The target is a bifunctional adenosylcobalamin biosynthesis protein from Pseudomonadota, or possibly one domain of it. The binder, a nanobody, sits where strand, helix and loops meet, on a mix of greasy and acidic side chains.

Target: MISVVLGGARSGKSRYAESLVKKSDSGRGENLPGAHVFYVATATAGDGEMTRRIAQHQADRPSHWQLIEEPLYLAEVITQACDHDILLIDCMTLYLTNWLCKKPENNESLIAGWRAERASLLNALKITAARIVIVSNEVGSGIVPLGELSRVFVDEAGWLNQALAELADDVTLVVAGCPMSLKQSGSQQSGAQQREQKKQGPND

Starting nanobody: QVQLQESGGGLVQAGGSLRLSCAASGSSSTPPRHGWYRQAPGKQREFVAISMGRYTNYAGSVKGRFTISRDNAKNTVYLQMNSLEPEDTAVYYCNVFTEDEPYWGQGTQVTVSA

The two are predicted to dock like this:
Amino acid sequence: MISVVLGGARSGKSRYAESLVKKSDSGRGENLPGAHVFYVATATAGDGEMTRRIAQHQADRPSHWQLIEEPLYLAEVITQACDHDILLIDCMTLYLTNWLCKKPENNESLIAGWRAERASLLNALKITAARIVIVSNEVGSGIVPLGELSRVFVDEAGWLNQALAELADDVTLVVAGCPMSLKQSGSQQSGAQQREQKKQGPND
Amino acid sequence: QVQLQESGGGLVQAGGSLRLSCAASGSSSTPPRHGWYRQAPGKQREFVAISMGRYTNYAGSVKGRFTISRDNAKNTVYLQMNSLEPEDTAVYYCNVFTEDEPYWGQGTQVTVSA
């Protein structure tokens, strides 16, 4: 089951996403010894302010959640998850920023590299049986505080959010701490059960 | 099908060290995701260490004392246990995932005496 949580800065989107993960964690019954809850942070170690924010958020999360720091290769992390894992990915906006702001390797196009990684990400999300909760900014819906956003960033962020929403079982927009459902699939079944039924489903 | 065999357990005095090994067979390489878990008498199996791609982590009670590692040439995963305490007494299990299926070893006993 894949849930996408959208919102602006300080919208409450991370707290709402954490609530979804907590429900999924408690809803598994007995925790399997080999399964985990992973908080997947896209902040870099070189971001002192973001490193401090990650440490502060870690203090607020349950102690058994495991931190993965992966700024560039989220598809690789998702591919290694198993069907009893829960991944909270926070956030897609920094992930895109990390790609657009990295130093290019010899003759590398950063946009081409980003689009290759995005394709790998979307494929990994299609295949995974893990519970995935994704946090991303809605960039085009309101006031963007601070700094100039390049047109490339805004376009690529919008494209990414549309692709994620297409794959997701649920999409929620959080505004001022209030969640609003934008997409809900399988209203009679969980998203994980719906994806599994699609794999096993019509033998027409 | 992967089969796992743990070894390297035994009796050791507090403050001592042991190195556990987990030999995998039925695979040409060590799976990228593997872990160590332990079960003390009368308790549930608990997490000790995990390695997943570039990520490693440890239970708080063993952090700084235990190190997970692997040798792909020998298709073997390891747990180096230093500064052992009586509370580390348990049966230790290795775990690997291949193609989203978990495989468990039979366990190796570690006993730490005062």
């Amino acid at each position: 089951m894949i849930s996408v949580v959208l919102g602006g800065a300080r919208s409450g989107k991370s707290r709402y996403a954490e609530s979804l993960v907590k429900k999924s964690d408690s809803g598994r019954g007995e925790n399997l010894p080999g399964a985990h809850v992973f908080y997947v942070a896209t902040a870099t170690a070189g971001d002192g302010e973001m490193t401090r924010r990650i440490a502060q958020h870690q203090a607020d999360r349950p102690s058994h959640w495991q931190l993965i720091e992966e700024p560039l290769y989220l598809a690789e992390v998702i591919t290694q998850a198993c069907d009893h894992d829960i991944l909270l990915i926070d956030c897609m906006t920094l992930y895109l920023t990390n790609w657009l702001c990295k130093k290019p390797e010899n003759n590398e196009s950063l946009i081409a590299g980003w689009r290759a990684e995005r394709a790998s990400l979307l494929n990994a999300l299609k295949i995974t049986a893990a519970r995935i909760v994704i946090v991303s900014n809605e960039v085009g819906s309101g006031i963007v505080p601070l700094g100039e956003l390049s047109r490339v960033f805004v376009d690529e962020a919008g494209w990414l959010n549309q692709a994620l929403a297409e794959l997701a079982d649920d999409v929620t927009l959080v505004v001022a701490g209030c969640p609003m459902s934008l997409k809900q699939s399988g209203s009679q079944q969980s998203g994980a059960q719906q994806r599994e039924q699609k794999k096993q489903g019509p033998n027409d | 099908q992967v089969q796992l065999q743990e070894s390297g357990g035994g009796l050791v005095q507090a403050g001592g060290s042991l190195r556990l090994s987990c030999a995998a067979s039925g695979s040409s390489s060590t799976p990228p995701r593997h872990g160590w878990y332990r079960q003390a008498p009368g308790k549930q199996r608990e997490f000790v260490a995990i390695s997943m791609g570039r990520y490693t982590n440890y239970a708080g009670s063993v952090k700084g004392r235990f190190t997970i590692s692997r040798d792909n040439a020998k298709n073997t995963v390891y747990l180096q246990m230093n500064s052992l305490e009586p509370e580390d007494t348990a049966v230790y299990y290795c775990n690997v995932f291949t193609e989203d299926e978990p495989y468990w070893g039979q366990g190796t006993q570690v006993t730490v005496s005062a």

All structures and binding effects here come from computation, not measurement. Numbering is sequential along each chain, not an antibody scheme. Each candidate makes replacements in the best nanobody so far, called the reference.

## Candidate 1

Problem: In CDR2, Gly53's backbone hydrogen-bonds to target Gln80, and Arg54 salt-bridges target Glu70 and Glu76. Does p.Gly53Phe + p.Arg54Lys improve, impair or maintain binding?

Solution: It likely maintains it, so the reference stays. Phe53 rests against target Tyr73 and Glu76, perhaps offsetting the lost hydrogen bond, while Lys54 keeps only the Glu70 bridge.

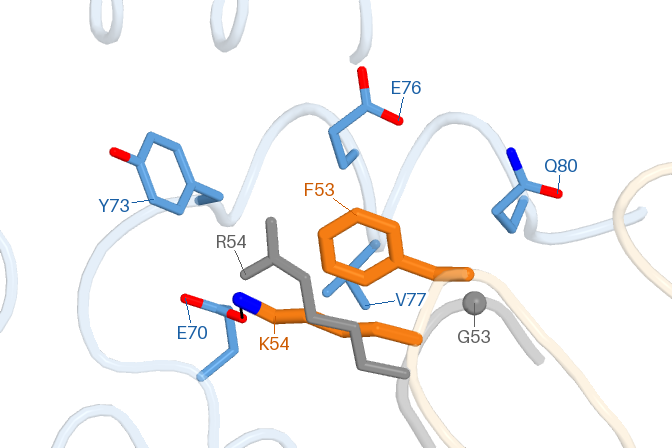
Replacements p.Gly53Phe + p.Arg54Lys near Glu70, Tyr73 and Glu76, with old side chains gray, new ones orange and target residues blue. Here and below, any dashes link polar atoms that lie close in one sampled model; the discussion ignores those that don't recur across predictions.

## Candidate 2

Problem: CDR1's Arg33 salt-bridges target Asp85, hydrogen-bonds to the Gly34 and Gln80 backbones, and touches Cys82. Binder Gly53 bonds to target Gln80, and Asn57 grazes target Gln66. Does p.Arg33Met + p.Gly53Thr + p.Asn57Leu weaken binding?

Solution: Yes, greatly, the prediction says. No reliable pose emerges. Methionine cannot form arginine's salt bridge, one possible cause among three changes.

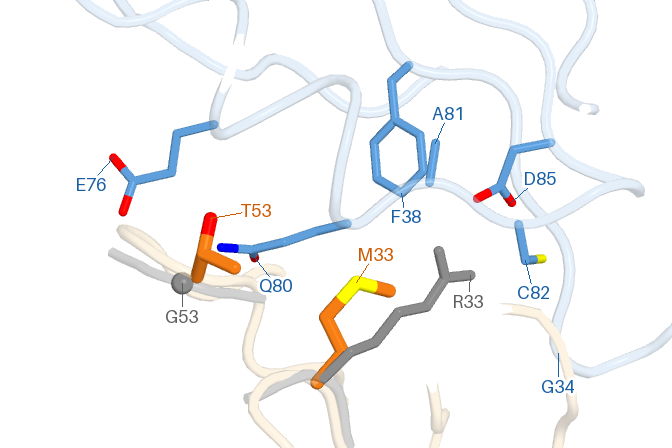
Overlay of p.Arg33Met + p.Gly53Thr near target Gln80 and Asp85.

## Candidate 3

Problem: Binder Met52 lies against target Phe38 and Gln80, while Asn57 and CDR3's Asp100 merely brush target Gln66 and Asp83, respectively. Is p.Met52Phe + p.Asn57Gln + p.Asp100Asn likely to hurt?

Solution: Yes, it likely hurts, and the placement becomes uncertain. A rigid ring may fit poorly where methionine bends.

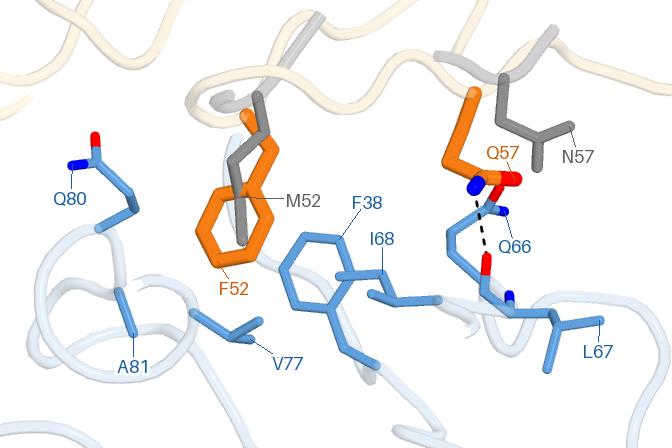
Replacements p.Met52Phe + p.Asn57Gln near target Phe38 and Gln66.

## Candidate 4

Problem: Binder Arg33 and Gly53 both hydrogen-bond to target Gln80. Should p.Arg33Leu + p.Gly53Asn bind worse than the reference?

Solution: Yes, far worse in the model, with no trustworthy pose. Leucine offers neither charge nor side-chain hydrogen bonds, though Asn53 may also matter.

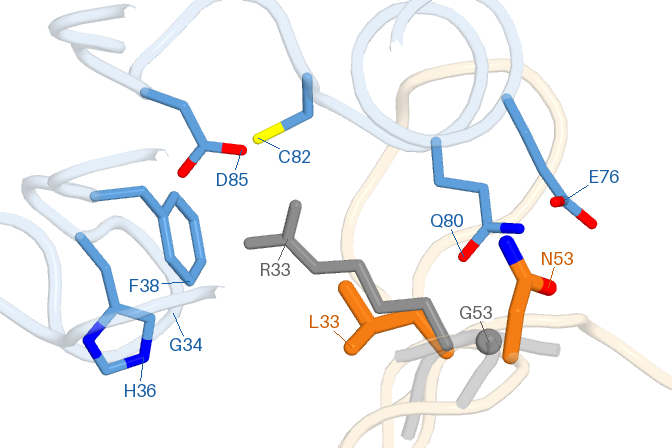
Overlay of p.Arg33Leu + p.Gly53Asn near target Gln80 and Asp85.

## Candidate 5

Problem: Binder Gly53 meets target Gln80, and CDR3's Phe97 covers target Gly34 and Cys82. Does p.Gly53Ala + p.Phe97Lys outperform the reference?

Solution: Yes, by a large predicted margin, and it becomes the reference. Ala53 keeps the backbone bond and adds contact with target Glu76 and Val77. Lys97 lies along target residues 80–82 and hydrogen-bonds to Thr79's backbone. Both plausibly help secure the helix's end.

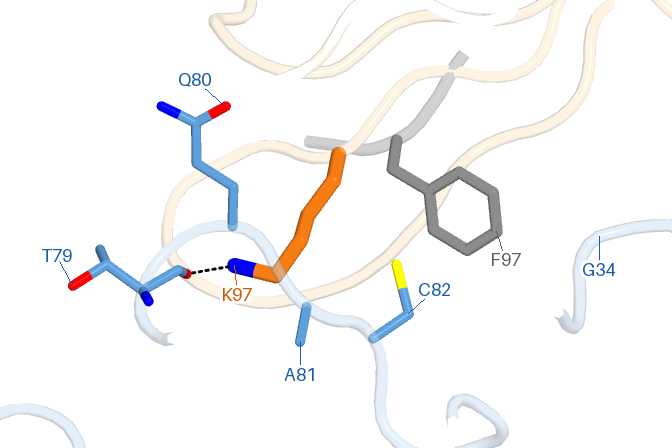
Replacement p.Phe97Lys beside target Thr79, Gln80 and Cys82.

## Candidate 6

Problem: Binder Arg33 pairs with target Asp85, while Arg54 now touches target Tyr73 and bridges Glu76. What does p.Arg33Trp + p.Arg54Glu do to binding?

Solution: It likely impairs it severely, leaving no dependable pose. Two positive charges go, and the new acid may repel the target's glutamates.

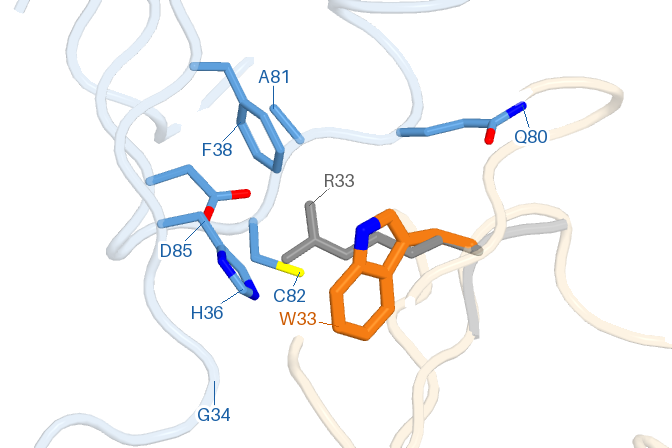
Overlay of p.Arg33Trp near target Phe38 and Asp85.

## Candidate 7

Problem: Binder Met52 touches target Phe38 and Gln80, and Lys97 bonds to target Thr79. Does p.Met52Asn + p.Lys97Ile make the binder less effective?

Solution: Yes, by prediction. The nanobody settles differently, with Asn52 at target Gly46 and Ile97 at target Thr97 and Cys101. Losing both greasy packing and a hydrogen bond may loosen the original fit.

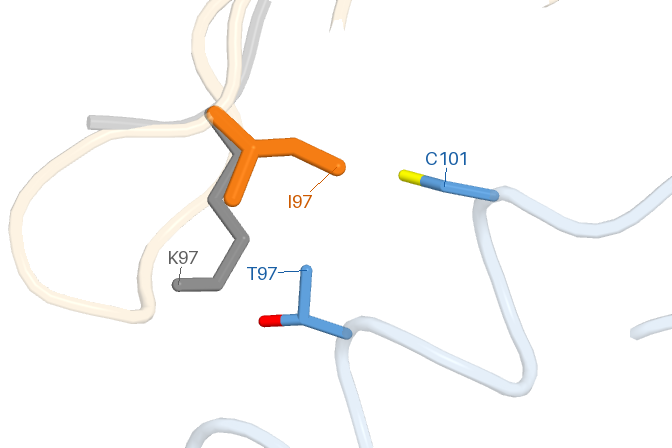
Replacement p.Lys97Ile near target Thr97 and Cys101, with the old binder overlaid.

## Candidate 8

Problem: Binder Ile50 touches target Phe38, Arg54 bridges target Glu76, and Tyr55 contacts target Gln66, Leu67 and Ile68. Would p.Ile50Val + p.Arg54Pro + p.Tyr55Asn hurt the interaction?

Solution: No, it probably stays the same, as does the reference. Val50 touches target His36 and Phe38, and Asn55 meets target Ile68 and bonds to Glu69's backbone. Pro54 makes no lasting contact, suggesting that this salt bridge is expendable here.

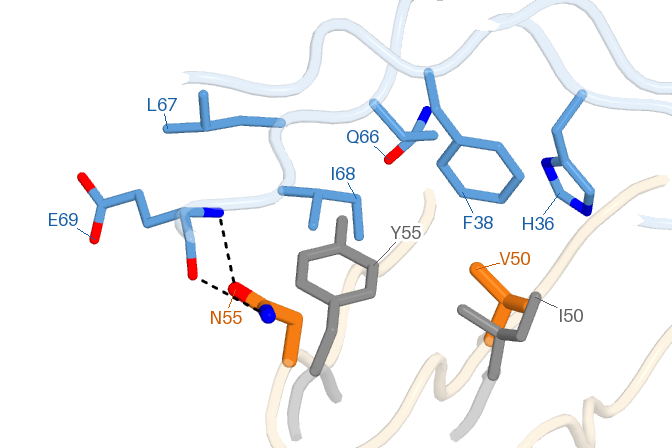
Replacements p.Ile50Val + p.Tyr55Asn near target His36, Phe38 and Ile68.

## Candidate 9

Problem: Binder Pro32, Ala53 and Arg54 line the target helix at Gln80, Val77 and Glu76. Should p.Pro32Tyr + p.Ala53His + p.Arg54Val bind worse?

Solution: Yes, much worse, according to the model. Tyr32 only skims target Gln80, His53 loses target Val77, and Val54 finds no stable partner. Binder Lys97 also loses its Thr79 bond, so the added bulk may disturb the fit.

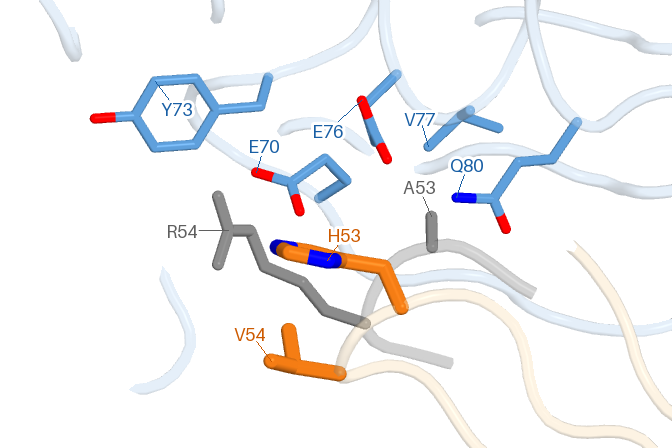
Replacements p.Ala53His + p.Arg54Val near target Glu76 and Val77.

## Candidate 10

Problem: Binder Arg33 bridges target Asp85, and Tyr55 hydrogen-bonds to target Gln66. Does p.Arg33Gly + p.Tyr55Ser beat the reference?

Solution: No, it is predicted to fall far short, without a clear pose. Glycine discards all of arginine's side-chain contacts, a plausible cause.

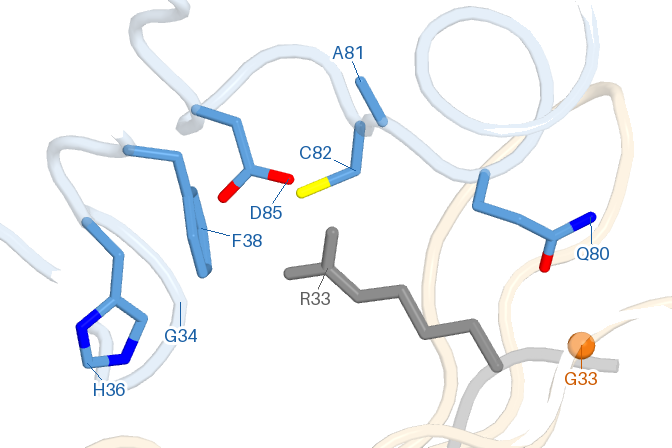
Replacement p.Arg33Gly near target Gly34 and Asp85.

## Candidate 11

Problem: Binder Arg33 rests on target Cys82, which CDR3's Pro102 just grazes. Does p.Arg33His + p.Pro102Gly improve, impair or maintain binding?

Solution: It likely impairs it greatly, and the pose is unresolved. Histidine, shorter and mostly neutral, may serve target Asp85 poorly, while glycine could loosen CDR3.

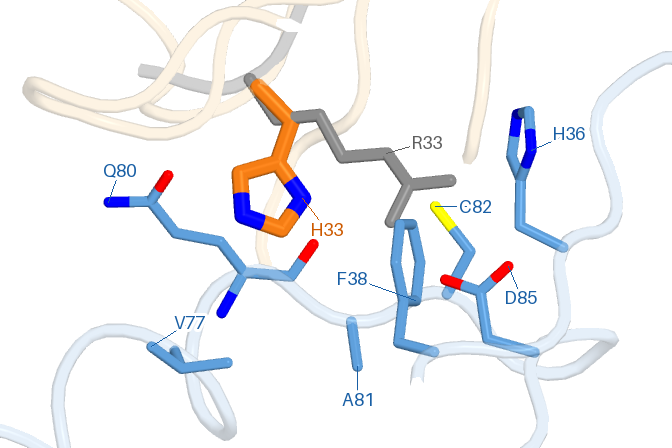
Overlay of p.Arg33His near target Cys82 and Asp85.

## Candidate 12

Problem: Binder Met52 touches target Phe38 and Gln80, and Tyr55 contacts target residues 66–68. Does p.Met52Ile + p.Tyr55Gly weaken binding?

Solution: No, predicted binding improves, making this the reference. Ile52 keeps methionine's partners and adds target Ile68, and Arg54 regains target Glu70. Gly55 has no consistent contact, so tighter packing nearby may outweigh the missing ring.

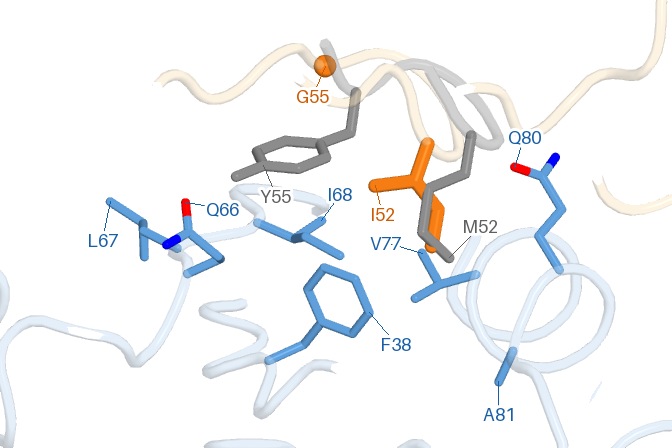
Replacements p.Met52Ile + p.Tyr55Gly near target Phe38 and Ile68.

## Candidate 13

Problem: Binder Pro32 touches target Gln80, while Arg33 and Arg54 bridge target Asp85, Glu70 and Glu76. Is p.Pro32Ala + p.Arg33Asp + p.Arg54Ile likely to hurt?

Solution: Yes, it likely hurts badly, and no convincing pose appears. All three bridges become impossible, and Asp33 would probably repel target Asp85.

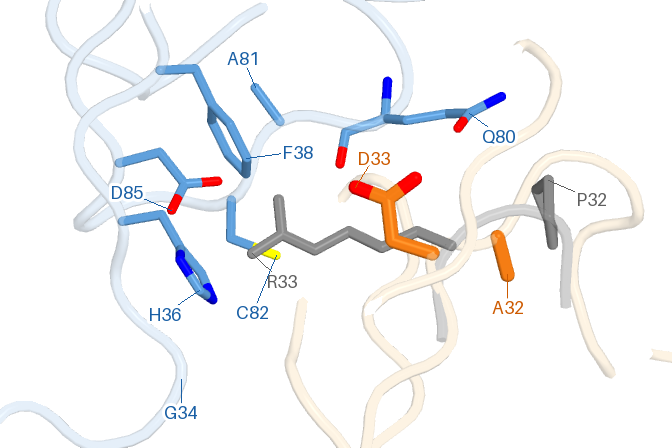
Overlay of p.Pro32Ala + p.Arg33Asp near target Gln80 and Asp85.

## Candidate 14

Problem: Binder Arg33 and Lys97 both hydrogen-bond to target backbone, at Gly34, Gln80 and Thr79. Should p.Arg33Gln + p.Lys97Asn bind worse?

Solution: Yes, it is expected to bind far worse, with no firm placement. Amides can donate hydrogen bonds but may lack the necessary reach and charge.

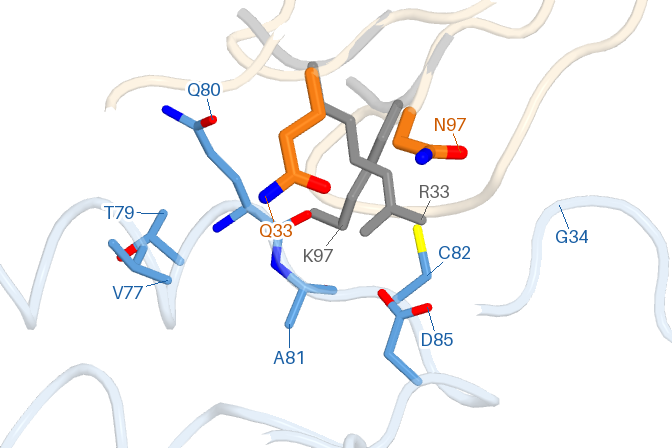
Overlay of p.Arg33Gln + p.Lys97Asn near target Thr79 and Asp85.

## Candidate 15

Problem: Binder Pro32 and Ile52 both touch target Gln80, with Ile52 also covering Phe38 and Ile68. Does p.Pro32Thr + p.Ile52Thr outperform the reference?

Solution: No, it trails far behind in the prediction, with an unreliable pose. Thr52 may be too small and polar for this greasy patch.

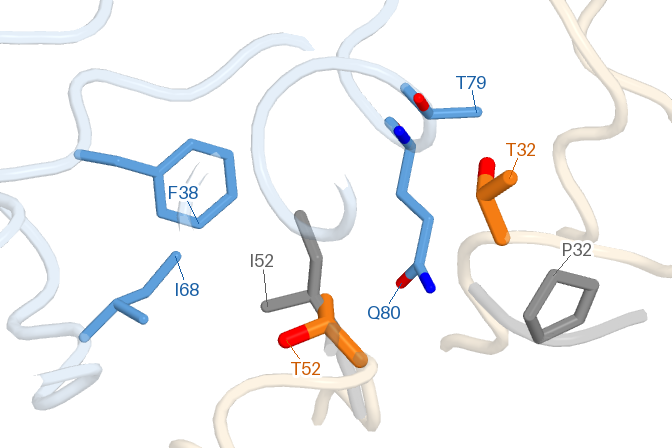
Overlay of p.Pro32Thr + p.Ile52Thr near target Phe38, Ile68 and Gln80.

## Candidate 16

Problem: Binder Pro32 touches target Gln80, Arg33 bridges target Asp85, and Asn57 contacts target Gln66 and Leu67. What does p.Pro32Gly + p.Arg33Lys + p.Asn57Ser do to binding?

Solution: It likely improves it, and becomes the reference. Lys33 preserves the salt bridge and the bond to target Gly34, and Ser57 hydrogen-bonds to target Gln66. Gly32 only brushes the target, but may let CDR1 adjust. Ile52 gains target Val77 and Ala81, although Arg54 loses Glu70. No single replacement can take the credit.

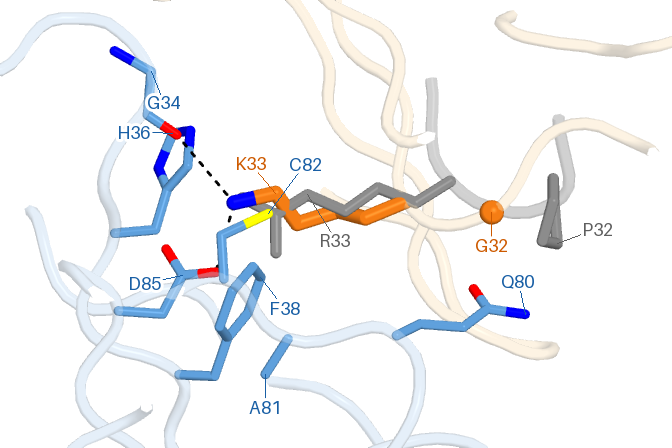
Replacements p.Pro32Gly + p.Arg33Lys near target Gly34, Gln80 and Asp85.

## What this target wants

Candidate 16 is the best overall, with a confidently modelled interface and far better predicted binding than the start. It carries p.Pro32Gly + p.Arg33Lys + p.Met52Ile + p.Gly53Ala + p.Tyr55Gly + p.Asn57Ser + p.Phe97Lys.

Final nanobody: QVQLQESGGGLVQAGGSLRLSCAASGSSSTPGKHGWYRQAPGKQREFVAISIARGTSYAGSVKGRFTISRDNAKNTVYLQMNSLEPEDTAVYYCNVKTEDEPYWGQGTQVTVSA

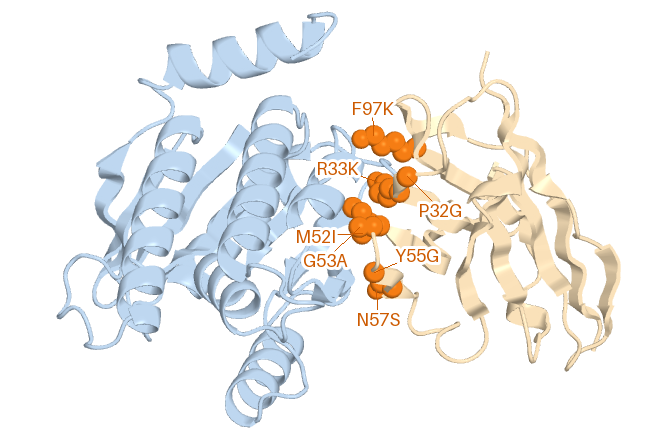
The final complex, with the target pale blue, the binder pale orange and side chains that differ from the start as orange spheres.

Replacements always came in groups, so individual preferences are inferences. The predictions most clearly favor a long, positive side chain at binder position 33, facing target Asp85: every candidate without arginine or lysine there fares far worse.

They also favor isoleucine at 52 against target Phe38, Ile68 and Val77, a small alanine at 53 against the helix, and lysine at 97 reaching the target backbone around Thr79. Binder positions 54 and 55 look more negotiable. The framework's Tyr37, Phe47 and Trp104, never varied, cover target Pro33, Gly34, His36 and Gln66.

The predictions argue against neutral or acidic residues at 33, polar or aromatic ones at 52, and shortening Lys97.